The target is ribosomal protein L7Ae/L30e/S12e/Gadd45 from Thermohalobacteraceae.

Target sequence: MKRIYSMLGLGRKAGFIETGGTACELSIKKKKCNLLIIAINASQNTKDKFMSLCKRYKIKYILFGDKELLGKSTGKESISIIAITDKQFTESLIKKLST

Starting binder sequence: MKKKKKLSKKTKKLLKKLKKAFKKAIHALLRLEDSSDNPEAVEEFFSTFEEFSNALEDFIKSAKKSGEAVKKYAKAIIKDLFQILKIAKSALKQ

The predicted pose of the binder on its target:
Amino acid sequence: MKRIYSMLGLGRKAGFIETGGTACELSIKKKKCNLLIIAINASQNTKDKFMSLCKRYKIKYILFGDKELLGKSTGKESISIIAITDKQFTESLIKKLST
Amino acid sequence: MKKKKKLSKKTKKLLKKLKKAFKKAIHALLRLEDSSDNPEAVEEFFSTFEEFSNALEDFIKSAKKSGEAVKKYAKAIIKDLFQILKIAKSALKQ
């Protein structure tokens, strides 16, 4: 899924994503998050926290990617969670993940 | 952007326009990938890409006297411009 990592990099620069625990949590609570991406190798504590938040606030989430690759694609060393805050970007990502 | 706040009023305005044009170009790219055989999607992409390219050129010209952080930012956006073209070329082959 090399194209997904490239798209995440462009999405970050366009202002379509939030990274980091605090920013992602705020985006979920303020209902600005359209899709949350949780790295497959994120810690269980991180998975439990953010899955619970997404269920509470009715935010869609997926388990995708490796935290080091997600970090690299978005300009950080390692990222366990990414919030997508643009509707059209979300729709495009979901479509690519379904095919 | 946090480190260099000494942009002129004109340069700040051009940066804002550049960021807006970048978002438009990404949205048009997404539509192009989704509908690469639709002439309207193709036309929209090239129109928004031209707007993005012009906004980048205007920003660079205005920021020539700015510090190294601004120059590095501009270089990064130029790389993004070429990455957008690469993705668009791939979509049009389909």

All structures and binding effects here are computational predictions, not experimental measurements.

Design 1. Consider the binder mutations Phe22 to Arg, Lys23 to Leu and Asp80 to Glu. In helix 1, Phe22 touches target Lys13 and Ala14, and Lys23 touches target Ala14 and Phe16. In helix 3, Asp80 contacts target Leu10 and forms a salt bridge with Lys13. Do these mutations raise, lower, or preserve predicted binding?

Result: They lower it sharply, leaving no reliable pose. Arg22 may be repelled by target Lys13, but the three effects cannot be separated. The starting binder remains the baseline.

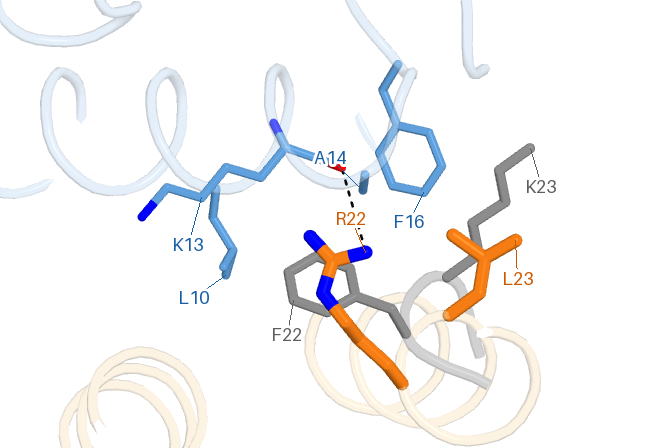
Phe22 to Arg and Lys23 to Leu near target Leu10, Lys13, Ala14 and Phe16, with old side chains gray, new ones orange and target residues blue. Here and below, any dashes link polar atoms that lie close in one sampled model; the text counts only contacts that most of the models share.

Design 2. Lys23 lies against target Ala14 and Phe16. Would you say Lys23 to Tyr alone is a predicted gain or loss?

Result: Seemingly a large loss, so Lys23 stays. The complex cannot be modelled with confidence; perhaps a rigid ring fits this spot less well than a flexible chain.

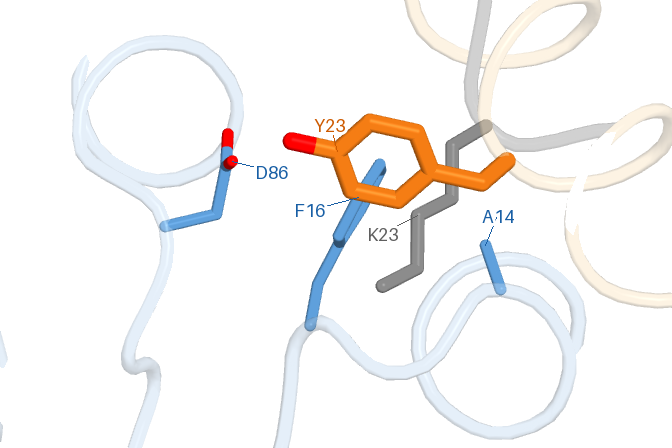
Lys23 to Tyr near target Ala14, Phe16 and Asp86.

Design 3. His27 in helix 1 touches target Phe16 and hydrogen-bonds to Asp86 and Gln88. Leu30, a turn along, contacts target Gln88, Phe89 and Ser92, while Asp80 pairs with target Lys13. Tell me plainly: do His27 to Asn, Leu30 to Asn and Asp80 to Trp help or harm predicted binding?

Result: They harm it greatly and are discarded. No dependable pose emerges, plausibly because hydrophobic packing and a charge pair are given up together.

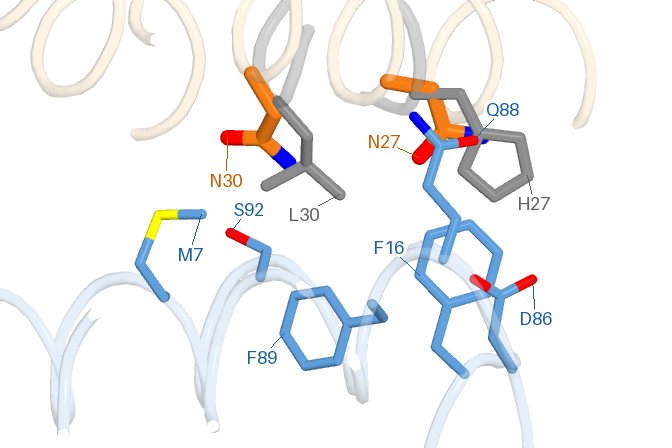
His27 to Asn and Leu30 to Asn, overlaid on the baseline pose, near target Phe16, Asp86, Gln88 and Phe89.

Design 4. Consider Ile84 to Thr, at a helix 3 position that rests on target Leu10. Does predicted binding rise, fall, or hold?

Result: It falls steeply, with no credible pose, and Ile84 is retained. Threonine is also branched but is smaller and polar, which suggests that target Leu10 needs a fuller nonpolar partner.

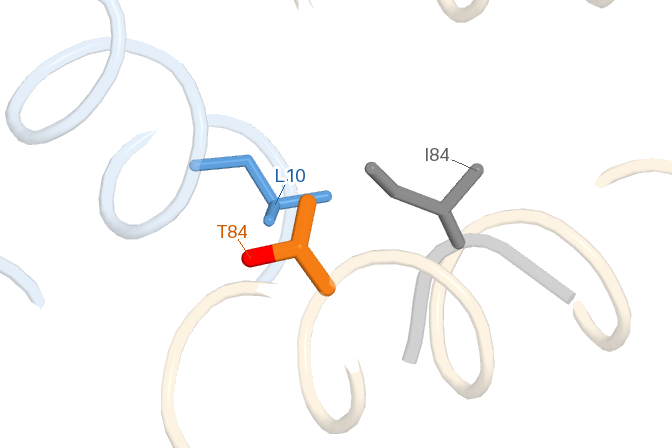
Ile84 to Thr beside target Leu10.

Design 5. Ile26 in helix 1 sits against target Leu10 and Phe16. In your view, is Ile26 to Leu a gain or a loss for predicted binding?

Result: Seemingly a gain, and this becomes the baseline. Leu26 touches the same two residues, so the contacts do not explain it. Leucine branches farther from the backbone and favors helices, which may improve the fit.

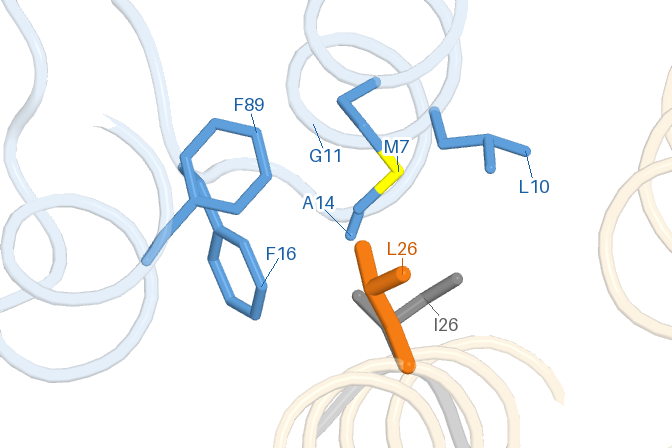
Ile26 to Leu among target Met7, Leu10, Phe16 and Phe89.

Design 6. Leu26 contacts target Leu10 and Phe16, and Leu30 now touches target Met7, Gln88, Phe89 and Ser92. Do Leu26 to Tyr and Leu30 to Ile help or harm predicted binding?

Result: They harm it badly, and both leucines stay. No trustworthy pose is found. Tyrosine's bulk, isoleucine's different branching, or both may disturb this hydrophobic patch.

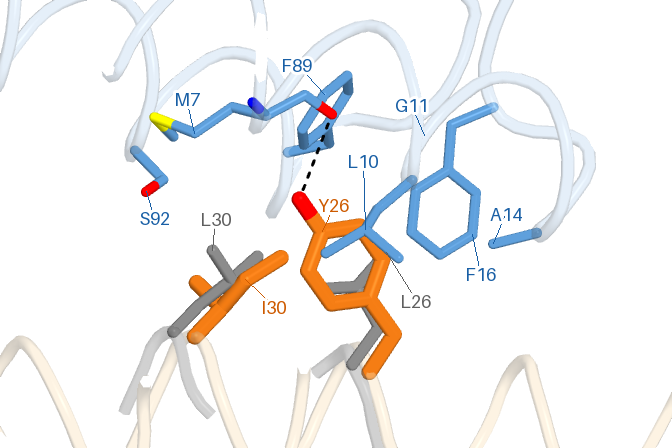
Leu26 to Tyr and Leu30 to Ile near target Met7, Leu10, Phe16 and Phe89.

Design 7. Consider Asp34 to Glu with Gln83 to Gly. Asp34 in helix 1 forms a salt bridge with target Lys95, and Gln83 in helix 3 touches target Leu10. Is predicted binding raised, lowered, or preserved?

Result: Greatly lowered, with no convincing pose, so the baseline stands. Glycine removes a side chain and tends to destabilize helices, though the longer acid at 34 could also contribute.

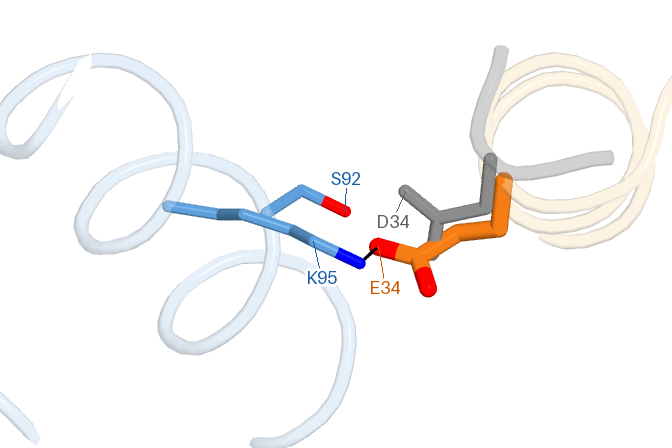
Asp34 to Glu near target Ser92 and Lys95.

Design 8. Leu30 nestles against target Met7, Gln88, Phe89 and Ser92, while Ala76 in helix 3 only grazes target Lys13. Would you call Leu30 to Arg with Ala76 to Phe a predicted gain or loss?

Result: Seemingly a heavy loss, and neither is kept. The binder has no reliable placement. A charge in the hydrophobic patch is a plausible cause, but Phe76 is not tested separately.

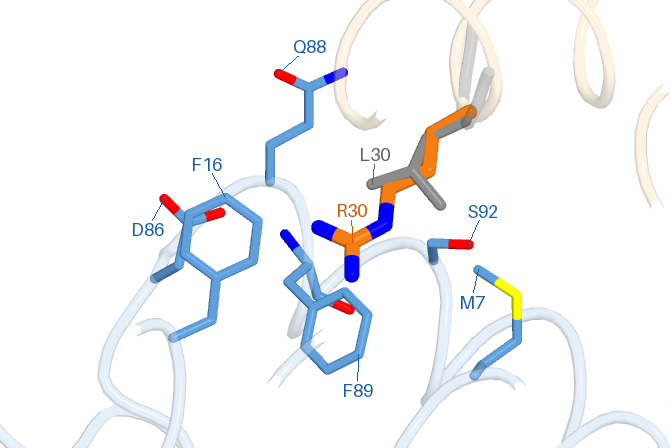
Leu30 to Arg, overlaid on the baseline pose, near target Met7, Gln88, Phe89 and Ser92.

Design 9. His27 touches target Phe16 and hydrogen-bonds to Asp86 and Gln88, Ala76 skims target Lys13, and Leu81 in helix 3 makes no lasting target contact. Tell me whether His27 to Arg, Ala76 to Glu and Leu81 to His help or harm predicted binding.

Result: They help, and all three enter the baseline. Arg27 forms a salt bridge with target Asp86 and hydrogen-bonds to Gln88, both through the backbone and otherwise. Glu76 pairs with target Lys13, while His81 makes no steady contact. Binder Phe22 gains target Leu10, although Lys23, Arg31 and Gln83 each give up an interaction. The new charge pairs probably outweigh those losses, but their shares are unknown.

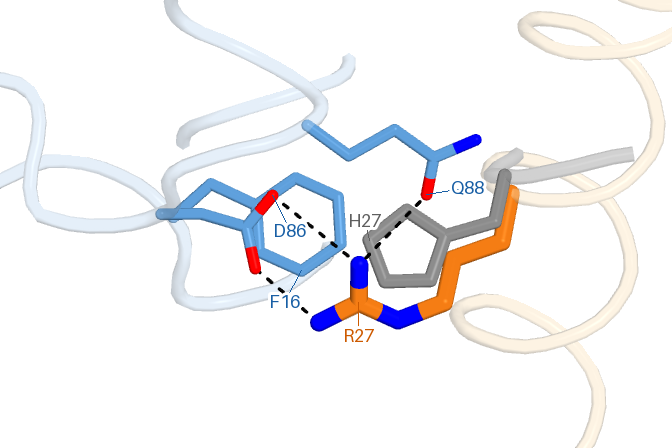
His27 to Arg near target Phe16, Asp86 and Gln88.

Design 10. Consider Arg27 to Leu, replacing the residue that touches target Phe16 and bonds to Asp86 and Gln88. Does it raise, lower, or preserve predicted binding?

Result: It lowers it markedly, so Arg27 stays. Leu27 still contacts target Phe16 and Gln88, but the salt bridge and hydrogen bonds vanish, and several other contacts shift. Packing alone appears insufficient beside these target residues.

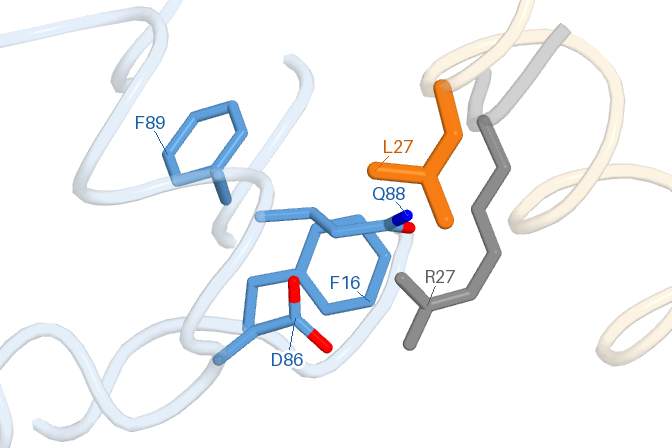
Arg27 to Leu near target Phe16, Asp86, Gln88 and Phe89.

Design 11. Leu26 lies on target Leu10 and Phe16, and Arg27 pairs with target Asp86. Would you judge Leu26 to Trp with Arg27 to Gln a predicted gain or loss?

Result: Seemingly a large loss, without a dependable pose, and both are dropped. Tryptophan may be too big for the space, and neutral glutamine cannot form the salt bridge.

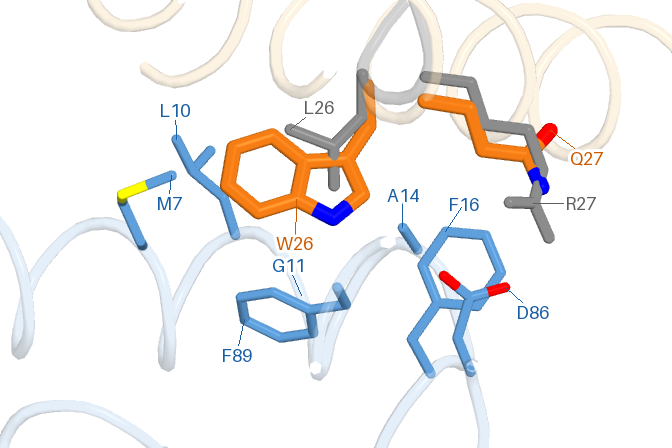
Leu26 to Trp and Arg27 to Gln near target Leu10, Phe16, Asp86 and Phe89.

Design 12. Arg31 in helix 1 brushes target Gln88, Glu76 pairs with target Lys13, and Ile84 rests on target Leu10. Do Arg31 to Ser, Glu76 to Asp and Ile84 to Arg help or harm predicted binding?

Result: They harm it severely, leaving the pose uncertain and the baseline unchanged. Arg84 is a suspect, since polar threonine also fares poorly there, but the other mutations may contribute.

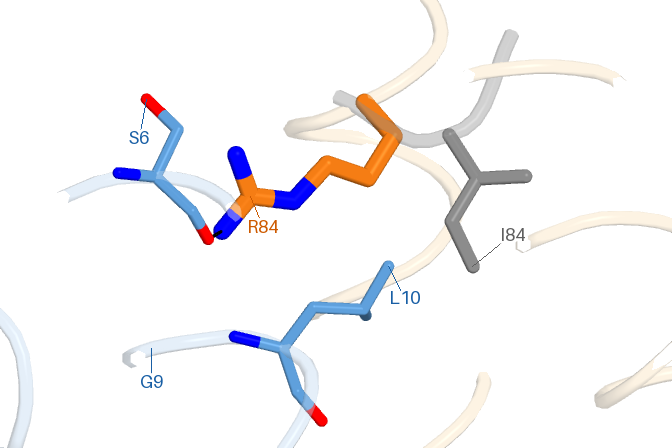
Ile84 to Arg near target Ser6, Gly9 and Leu10.

Design 13. Consider Ala41 to Ile, at a helix 2 position with no regular target contact. Does predicted binding rise, fall, or hold?

Result: It roughly holds, and the baseline keeps Ala41. Ile41 does not engage the target either, which probably explains the indifference.

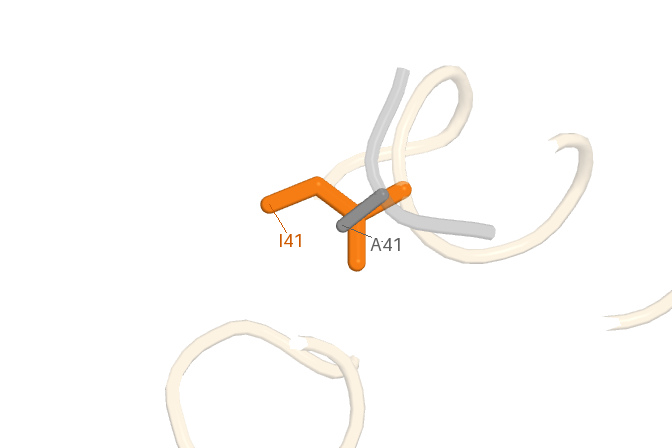
Ala41 to Ile, with no target residue close enough to draw.

Design 14. In helix 3, Gln83 now only brushes target Ser6 and Leu10, and Ser90 hardly reaches target Arg3. Is Gln83 to Leu with Ser90 to Glu, in your view, a predicted gain or loss?

Result: Seemingly a gain, and both join the baseline. Leu83 packs against target Leu10, and Glu90 forms a salt bridge with target Arg3, which binder Glu33 gives up. Added hydrophobic contact, the new charge pairing, or both could be responsible.

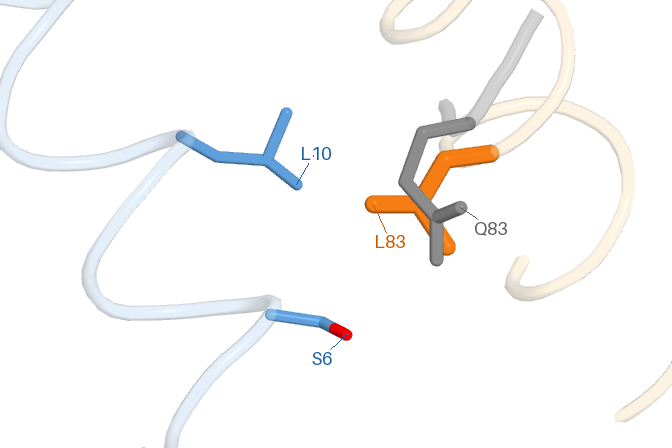
Gln83 to Leu beside target Ser6 and Leu10.

Design 15. Phe82 in helix 3 has no consistent contact with the target. Tell me plainly whether Phe82 to Ala helps or harms predicted binding.

Result: Neither, really, and Phe82 stays. Ala82 also makes no steady contact, so the ring seems to contribute little to the interface.

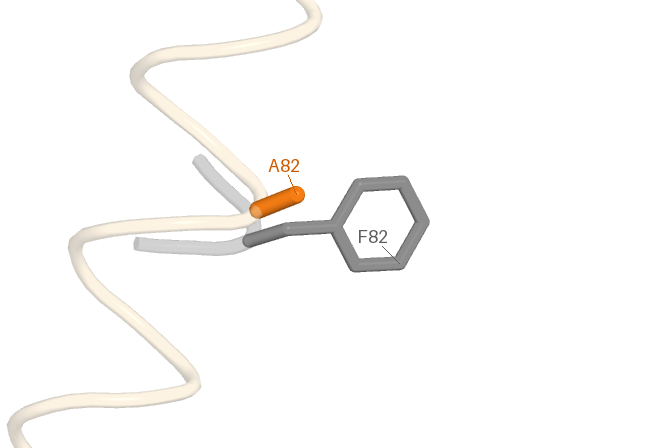
Phe82 to Ala, with no target residue near enough to show.

Design 16. Consider Phe22 to Gln with Asp80 to Gln. Phe22 covers target Leu10, Lys13 and Ala14, while Asp80 touches target Leu10 and pairs with Lys13. Do they raise, lower, or preserve predicted binding?

Result: They lower it substantially and are not kept. Gln22 merely grazes target Lys13, and Gln80 keeps its packing but loses the salt bridge. Binder Ile77 also loses target Lys13, while Glu33 regains target Arg3. The missing ring and missing charge may both matter.

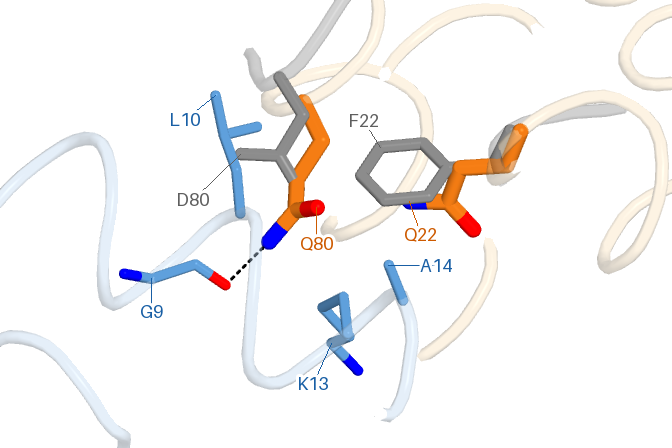
Asp80 to Gln and Phe22 to Gln near target Gly9, Leu10, Lys13 and Ala14.

Design 14 is the best overall, with a confidently modelled interface and far better predicted binding than the start. It carries Ile26 to Leu, His27 to Arg, Ala76 to Glu, Leu81 to His, Gln83 to Leu and Ser90 to Glu.

Final binder sequence: MKKKKKLSKKTKKLLKKLKKAFKKALRALLRLEDSSDNPEAVEEFFSTFEEFSNALEDFIKSAKKSGEAVKKYAKEIIKDHFLILKIAKEALKQ

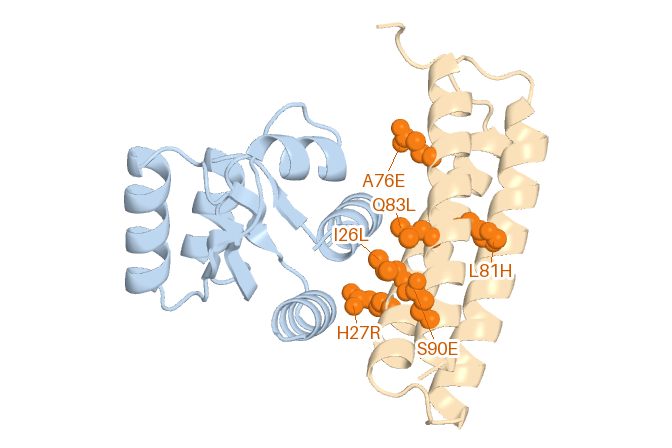
The final complex, with the target pale blue, the binder pale orange and side chains that differ from the start as orange spheres.

The predictions favor a hydrophobic center on binder helices 1 and 3. Phe22, Leu26, Leu83 and Ile84 surround target Leu10, Leu26 and flexible Lys23 meet target Phe16, and Leu30 lies on target Phe89. Around this center they favor complementary charges: Arg27 for target Asp86, with hydrogen bonds to Gln88, and acids at binder positions 80, 90, 34 and 33 for target Lys13, Arg3, Lys95 and Lys96, respectively. Binder Glu76 also touches target Lys13, though without a salt bridge in the final model.

Single mutations argue against tyrosine at binder position 23, leucine at 27 and threonine at 84. Combined mutations suggest, less firmly, avoiding large rings at 26, polar replacements at 22 or 30, glycine at 83 and loss of the acid at 80. The changes tried at 41 and 82, away from the interface, make little predicted difference.